A binder for this site on an ABM domain-containing protein must contend with mixed chemistry: aliphatic and aromatic side chains on the target's strands and helices lie among charged and polar groups that are costly to bury without partners. All structures and outcomes described here are computed predictions, not measurements.

Target sequence: MADVVVLLEVTLLDGQKDGFLAKAEQIQFHLAHVPGFVRAERFQSVSEPNKVLSLSVWKDNESVKAFLTSQEHRKAQRESMEGVFSDYRITVASADRVFSPHEHH

Starting minibinder, 94 residues: SPADENASEMAARMRLLSRLQIDVVARKLDDDRVGIDQALLRNGEVISRRSSVVPTNGAPVRSILDELLLALAAAFNQNGFGVGDDDVRFRALD

In silico complex, binder last:
């Protein structure tokens, strides 16, 4: 079964990018232990300094659902999205093939 | 006391009114295409809109909507935003 790839592009408001990236890094430590999580990373746009791409890879949609269920008790403690970003785009894809110089697939 | 109760209610309302929400409407355009309208709201006011057309690839509209909502929730939660059922509202129109 092909891995699920989720791409989130966000356009941050001026001055919000560093805080966004720092918070995302804090969450990253928790993701390593979620069953079915494969990897995640964030990238900065070269041409749009306030735009960030968040990449995540999961084994299947059930793994994504399990992550959300495990996070239900934390949503009341998370910060508001107010004043952080002004736009987003999301793409969901299936990874037909993954080629890597390391054999961890 | 009524004053204490009113202050607590106001604080709760201010937290709800200060957060971002995503509204999604999915509608079948024909057997091969689904229209997706997404609105980003802050405190109930639309601050961004996006409309797109995606292929069905033989899937029902509700299934496509469910996949989108799952992906949205996961993507934002892994970046530190508490996005749950109350933060994303959706409708599927056939």
């Amino acid at each position: 079964m092909a891995d699920v790839v989720v791409l989130l592009e966000v356009t941050l408001l001026d001055g919000q990018k560093d805080g966004f990236l720092a918070k995302a890094e804090q969450i990253q430590f928790h993701l390593a232990h979620v069953p079915g999580f494969v990897r995640a990373e964030r990238f900065q746009s070269v041409s749009e300094p306030n735009k960030v791409l968040s990449l995540s890879v999961w084994k299947d949609n059930e793994s994504v659902k399990a992550f959300l269920t495990s996070q239900e008790h934390r949503k009341a403690q998370r910060e508001s999205m107010e004043g952080v970003f002004s736009d987003y785009r999301i793409t969901v894809a299936s990874a037909d093939r993954v080629f890597s110089p390391h054999e961890h697939h | 006391s009524p004053a204490d109760e009113n202050a607590s209610e106001m604080a709760a309302r201010m937290r709800l009114l200060s957060r971002l929400q995503i509204d999604v409407v999915a509608r079948k355009l024909d057997d091969d295409r689904v229209g997706i309208d997404q609105a980003l709201l802050r405190n109930g006011e639309v601050i961004s809109r996006r409309s797109s057309v995606v292929p069905t690839n033989g899937a029902p509209v509700r299934s496509i909507l469910d996949e989108l909502l799952l992906a949205l929730a996961a993507a934002f939660n892994q970046n530190g935003f508490g996005v749950g059922d109350d933060d994303v509202r959706f409708r599927a129109l056939d």

Each variant makes replacements in the running best binder, initially this one, and they are carried forward only if predicted binding improves.

## Variant 1: L40A, L68I

Binder L40, on strand 3, rests against target F85 and Y88, while L68, on helix 2, grazes target I90. With L40A and L68I, the binder's predicted hold loosens. No reliable pose emerges, but alanine may be too small to cover the two rings.

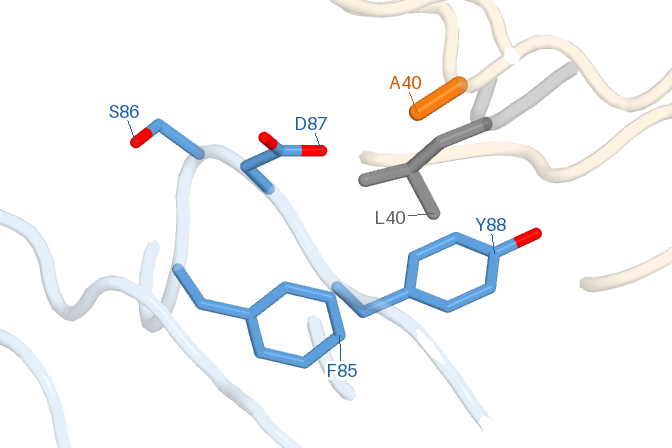
L40A beside target F85 and Y88, with the old side chain gray, the new one orange and target residues blue. Here and below, any dashes link polar atoms that lie close in one sampled model; the text counts only contacts that most of the models share.

## Variant 2: L70M, L72V

On binder helix 2, L70 meets target N61, V64 and K65, and L72 meets target Y88 and I90. For the binder carrying L70M and L72V, modelled association is disfavored relative to the running best. Its placement is uncertain; valine's shorter reach and lower helix propensity may contribute.

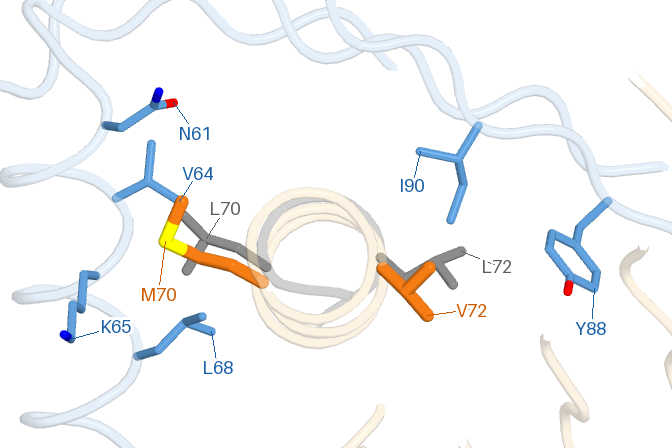
L70M and L72V with target V64, K65, Y88 and I90.

## Variant 3: R42Y, G80E

Binder R42, on strand 3, contacts target E82, and loop residue G80 brushes target K23, I27, R78 and E79. The predicted effect of R42Y and G80E is neutral. Y42 finds no stable partner, while E80 lies against target K23 and I27 and forms a salt bridge with target R74. Gains and losses may cancel.

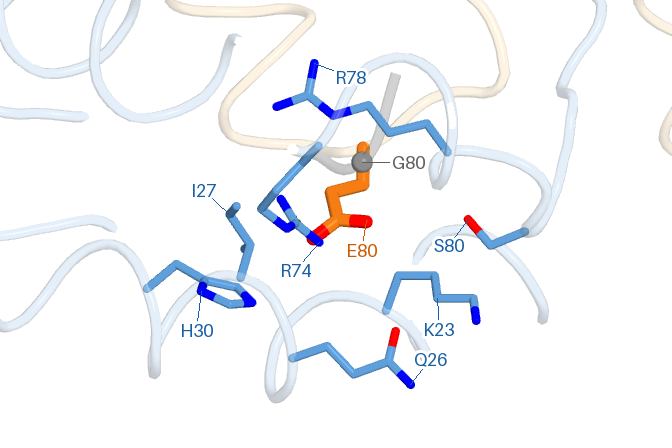
G80E among target K23, I27 and R74.

## Variant 4: Q38Y, N43S, A74V

Binder Q38, on strand 3, hydrogen-bonds to target Y88. Loop residue N43 grazes target E82, and A74, on helix 2, skims target V64, F67 and L68. With Q38Y, N43S and A74V, predicted binding weakens. The pose is unresolved, though losing the glutamine's hydrogen bond is a plausible cause.

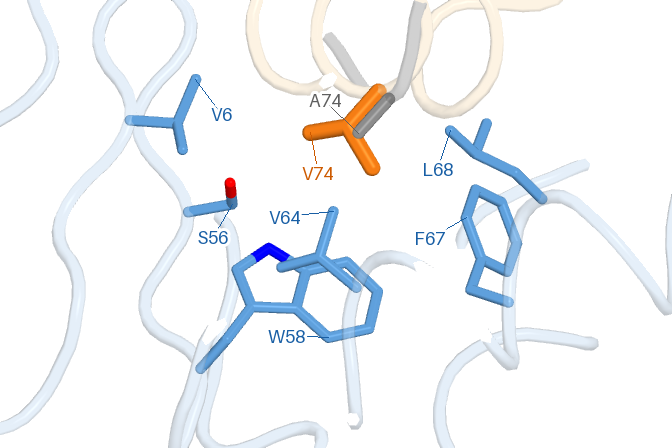
A74V near target V64, F67 and L68.

## Variant 5: I22L, F81Q

Binder I22, on strand 2, touches target Y88, and loop residue F81 nestles among target F20, M81, V84 and F85. With I22L and F81Q, the modelled hold loosens sharply. No dependable pose results, but a polar amide probably suits that hydrophobic cluster poorly.

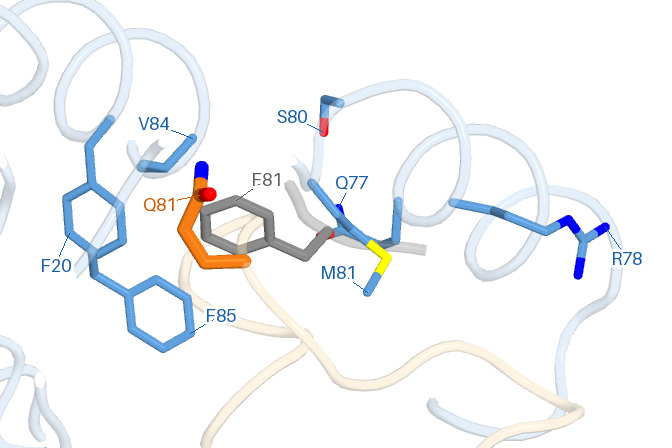
F81Q with target F20, M81, V84 and F85.

## Variant 6: S18V, L40I, R50K

The backbone of binder loop residue S18 hydrogen-bonds to target S80, and L40 covers target F85 and Y88. R50, on strand 4, forms a salt bridge with target D87 and a hydrogen bond to the target's Y88 backbone. For the binder carrying S18V, L40I and R50K, predicted association is strongly disfavored. Without a trustworthy pose, contacts cannot identify the cause.

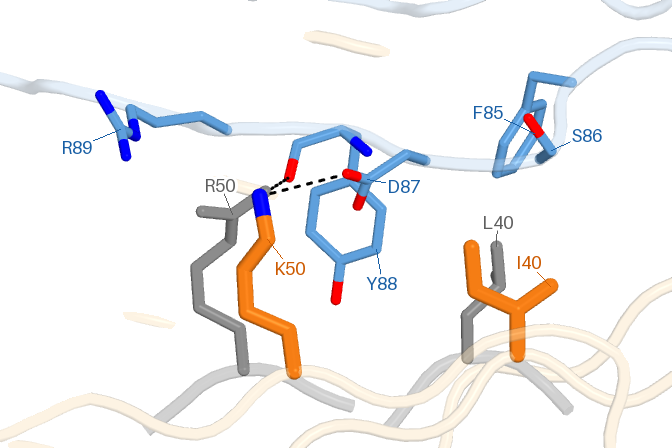
R50K and L40I beside target F85, D87, Y88 and R89.

## Variant 7: Q38A, R50S

Binder Q38 and R50 supply polar bonds to target Y88 and D87. The computed effect of Q38A and R50S on binding is a large reduction. The geometry is uncertain, but both new side chains are probably too short to preserve those bonds.

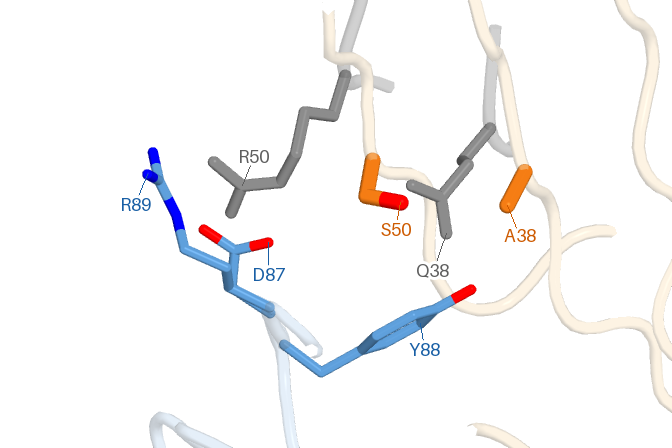
R50S and Q38A with target D87, Y88 and R89.

## Variant 8: R19H, L70I

Binder loop residue R19 lightly touches target S80, and L70 lies against target N61, V64 and K65. With R19H and L70I, predicted binding improves greatly, and both are carried forward. H19 has no persistent contact, while I70 settles against target K65 and L68. Isoleucine may fit this target helix better, although its contribution is not isolated.

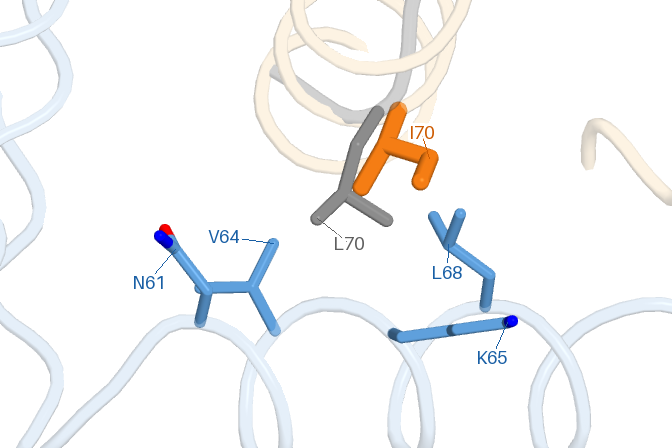
L70I beside target N61, V64, K65 and L68.

## Variant 9: S48A, L68W

Binder S48, on strand 4, hydrogen-bonds to target D87, and binder L68 just reaches target I90. With S48A and L68W, the predicted hold loosens markedly. W68 contacts target I90 more fully, but A48 lacks the hydrogen-bonding hydroxyl. That loss or the tryptophan's bulk could be responsible.

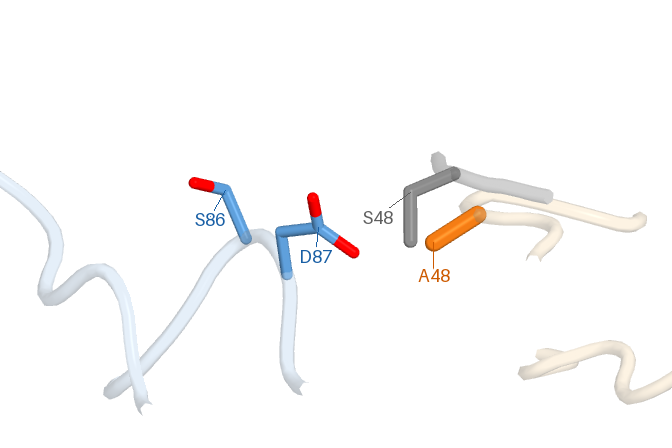
S48A next to target S86 and D87.

## Variant 10: L40H, R50E

Binder L40 covers target F85, S86 and Y88, while R50 pairs with target D87. For the binder carrying L40H and R50E, computed association is heavily disfavored. H40 hydrogen-bonds to target Y88, but binder Q38 no longer does, and E50 only grazes target R89. Reversing the charge near the aspartate and reducing hydrophobic cover are both likely costs.

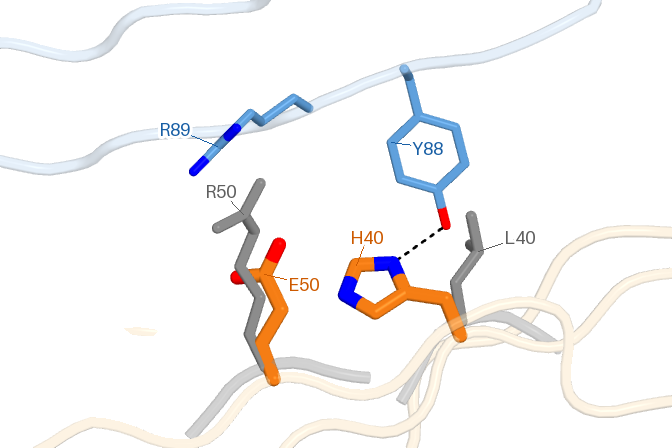
L40H and R50E near target Y88 and R89, with the old binder laid onto the new pose.

## Variant 11: S18G, A73V, F76I

Binder S18 currently lacks a stable partner. On helix 2, A73 meets target L68, and F76 meets target L8, F85 and Y88. The predicted effect of S18G, A73V and F76I is a large reduction in binding. G18 gains a backbone hydrogen bond to target M81 and V73 keeps its contact, but I76 merely brushes target L8, suggesting that lost aromatic packing dominates.

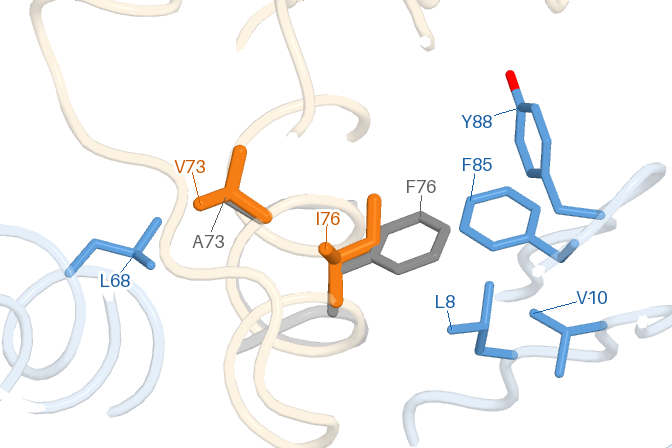
F76I and A73V with target L8, L68, F85 and Y88.

## Variant 12: E5D, Q38A

Binder E5, on helix 1, makes no lasting target contact, whereas Q38 lies against and hydrogen-bonds to target Y88. With E5D and Q38A, modelled binding weakens severely. No pose is dependable; the missing glutamine is the likelier cause, though aspartate could also destabilize the helix.

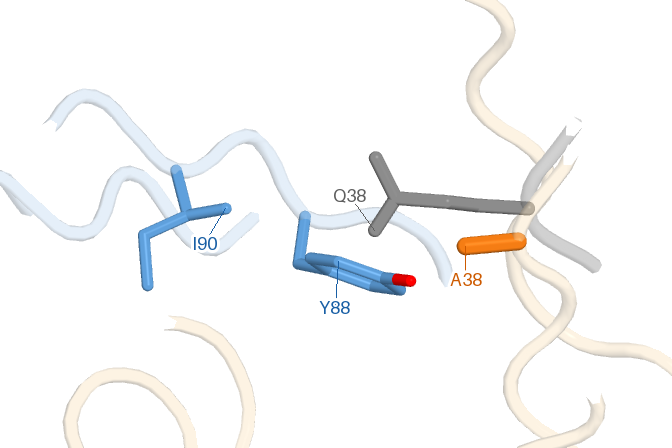
Q38A near target Y88 and I90, with the variant laid onto the earlier design's pose.

## Variant 13: A75V, F81S

Binder A75, on helix 2, touches target L8. F81 contacts target F20, M81 and F85, and its backbone bonds to target R78. With A75V and F81S, the expected hold loosens greatly. V75 additionally reaches target V6, but S81 only skims target Q77 and M81, probably leaving the ring's hydrophobic site unfilled.

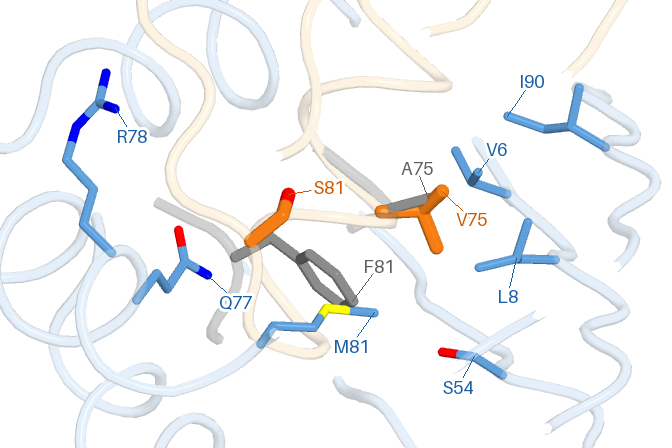
F81S and A75V with target V6, L8, Q77 and M81.

## Variant 14: A74T, V83T

Binder A74 grazes target V64, F67 and L68, and loop residue V83 brushes target L68 and R78. For the binder carrying A74T and V83T, predicted association is disfavored. T83 remains peripheral, while T74 presses against target W58, V64 and F67, where burying a hydroxyl may cost more than the packing returns.

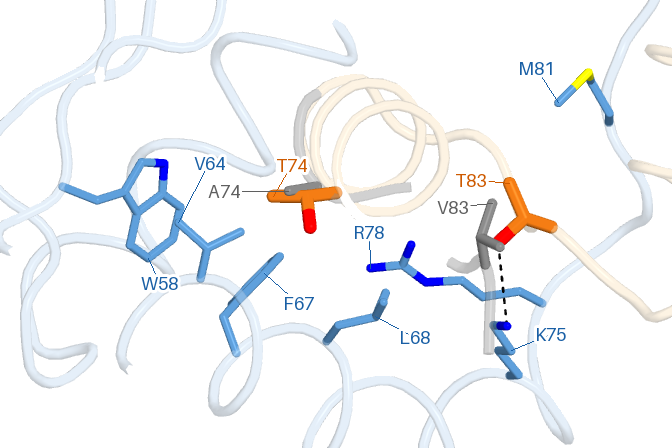
A74T and V83T with target W58, V64, F67, K75 and M81.

## Variant 15: L17G, D85E

Binder L17, on strand 1, leans on target R78, and loop residue D85 just reaches target E72. The computed effect of L17G and D85E on binding is an improvement, so both are kept. E85 contacts target T69, and the backbones of binder S18 and H19 gain hydrogen bonds to target E82. Glycine's flexibility may let that loop settle closer.

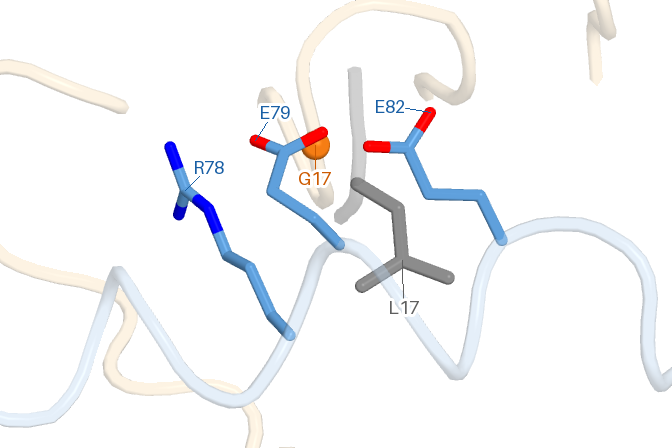
L17G near target R78, E79 and E82.

## Variant 16: L16G, N79D

Binder L16, on strand 1, skims target R78 and F85. N79, on helix 2, contacts target F20 and A24 and hydrogen-bonds to target R42 and S54. With L16G and N79D, predicted binding weakens sharply. D79 gains a salt bridge to target R42, but G16 disengages and the nearby binder loop loses contacts with target E82. A buried charge or an overly flexible glycine pair could explain this.

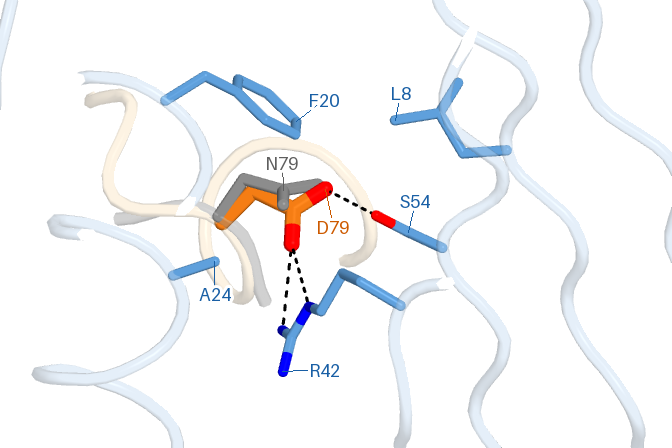
N79D among target F20, A24, R42 and S54.

## Variant 17: H19K, R42S, G82F

Binder H19 touches target E82 and bonds to it through the backbone, while binder R42 grazes target E82 and G83. Loop residue G82 scarcely reaches target Q71, E72, R74, K75 and R78. With H19K, R42S and G82F, the predicted hold tightens, and all three are kept. K19 retains the backbone bond, S42 has no stable partner, and F82 lies against the residues glycine only approached. Its ring plausibly helps by covering their aliphatic stems, although no variant tests it alone.

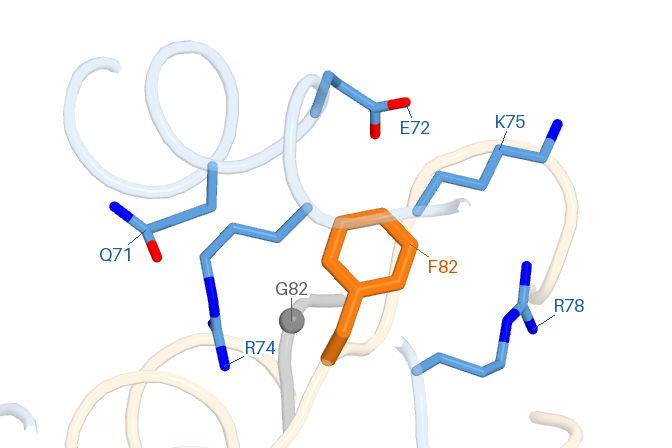
G82F with target Q71, E72, R74, K75 and R78.

## Variant 18: L16M, R50K

Binder L16 now contacts target M81 and shares a backbone hydrogen bond with it, and R50 bonds to target D87 and Y88. For the binder carrying L16M and R50K, modelled association is on par with the running best, so neither is kept. M16 adds contact with target F85, while binder S18 loses its bonds to target E82. K50 preserves the salt bridge and hydrogen bond, suggesting that lysine can serve here and that the loss in variant 6 owes more to S18V or L40I.

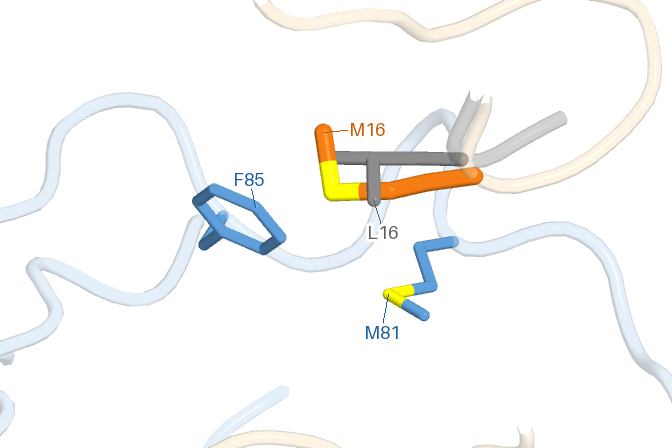
L16M beside target M81 and F85.

## The resulting design

Variant 17 is the overall best, with predicted binding far better than the start. Relative to the starting binder, it carries L17G, R19K, R42S, L70I, G82F and D85E.

Final sequence: SPADENASEMAARMRLGSKLQIDVVARKLDDDRVGIDQALLSNGEVISRRSSVVPTNGAPVRSILDELLIALAAAFNQNGFFVGEDDVRFRALD

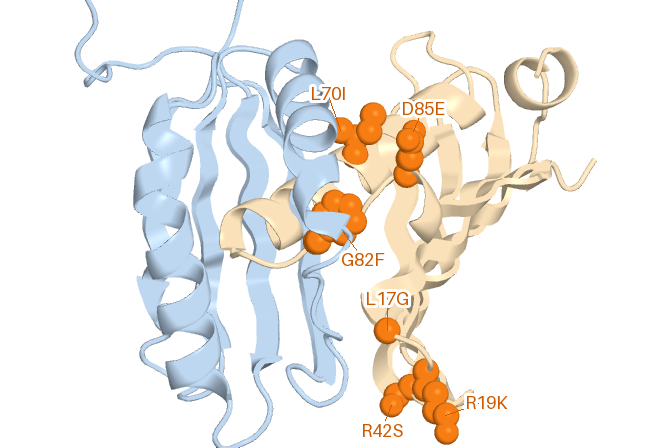
The final complex, with the target pale blue, the binder pale orange and side chains that differ from the start as orange spheres.

The predictions favor a hydrophobic center, with binder aromatics at 76 and 81 covering target L8, F20, M81 and F85, and leucines at 40 and 72 against target Y88. Around it, they favor precise polar partners: binder Q38 for target Y88, neutral N79 for target S54, and a hydroxyl at 48 plus a long cation at 50 for target D87. Isoleucine at binder position 70, glycine at 17 and phenylalanine at 82 each accompany predicted gains, always alongside other replacements.

The predictions disfavor variants that remove the central rings, shorten those polar side chains, put acids at binder positions 50 or 79, or bring a hydroxyl to the hydrophobic surface facing position 74, even when new contacts appear.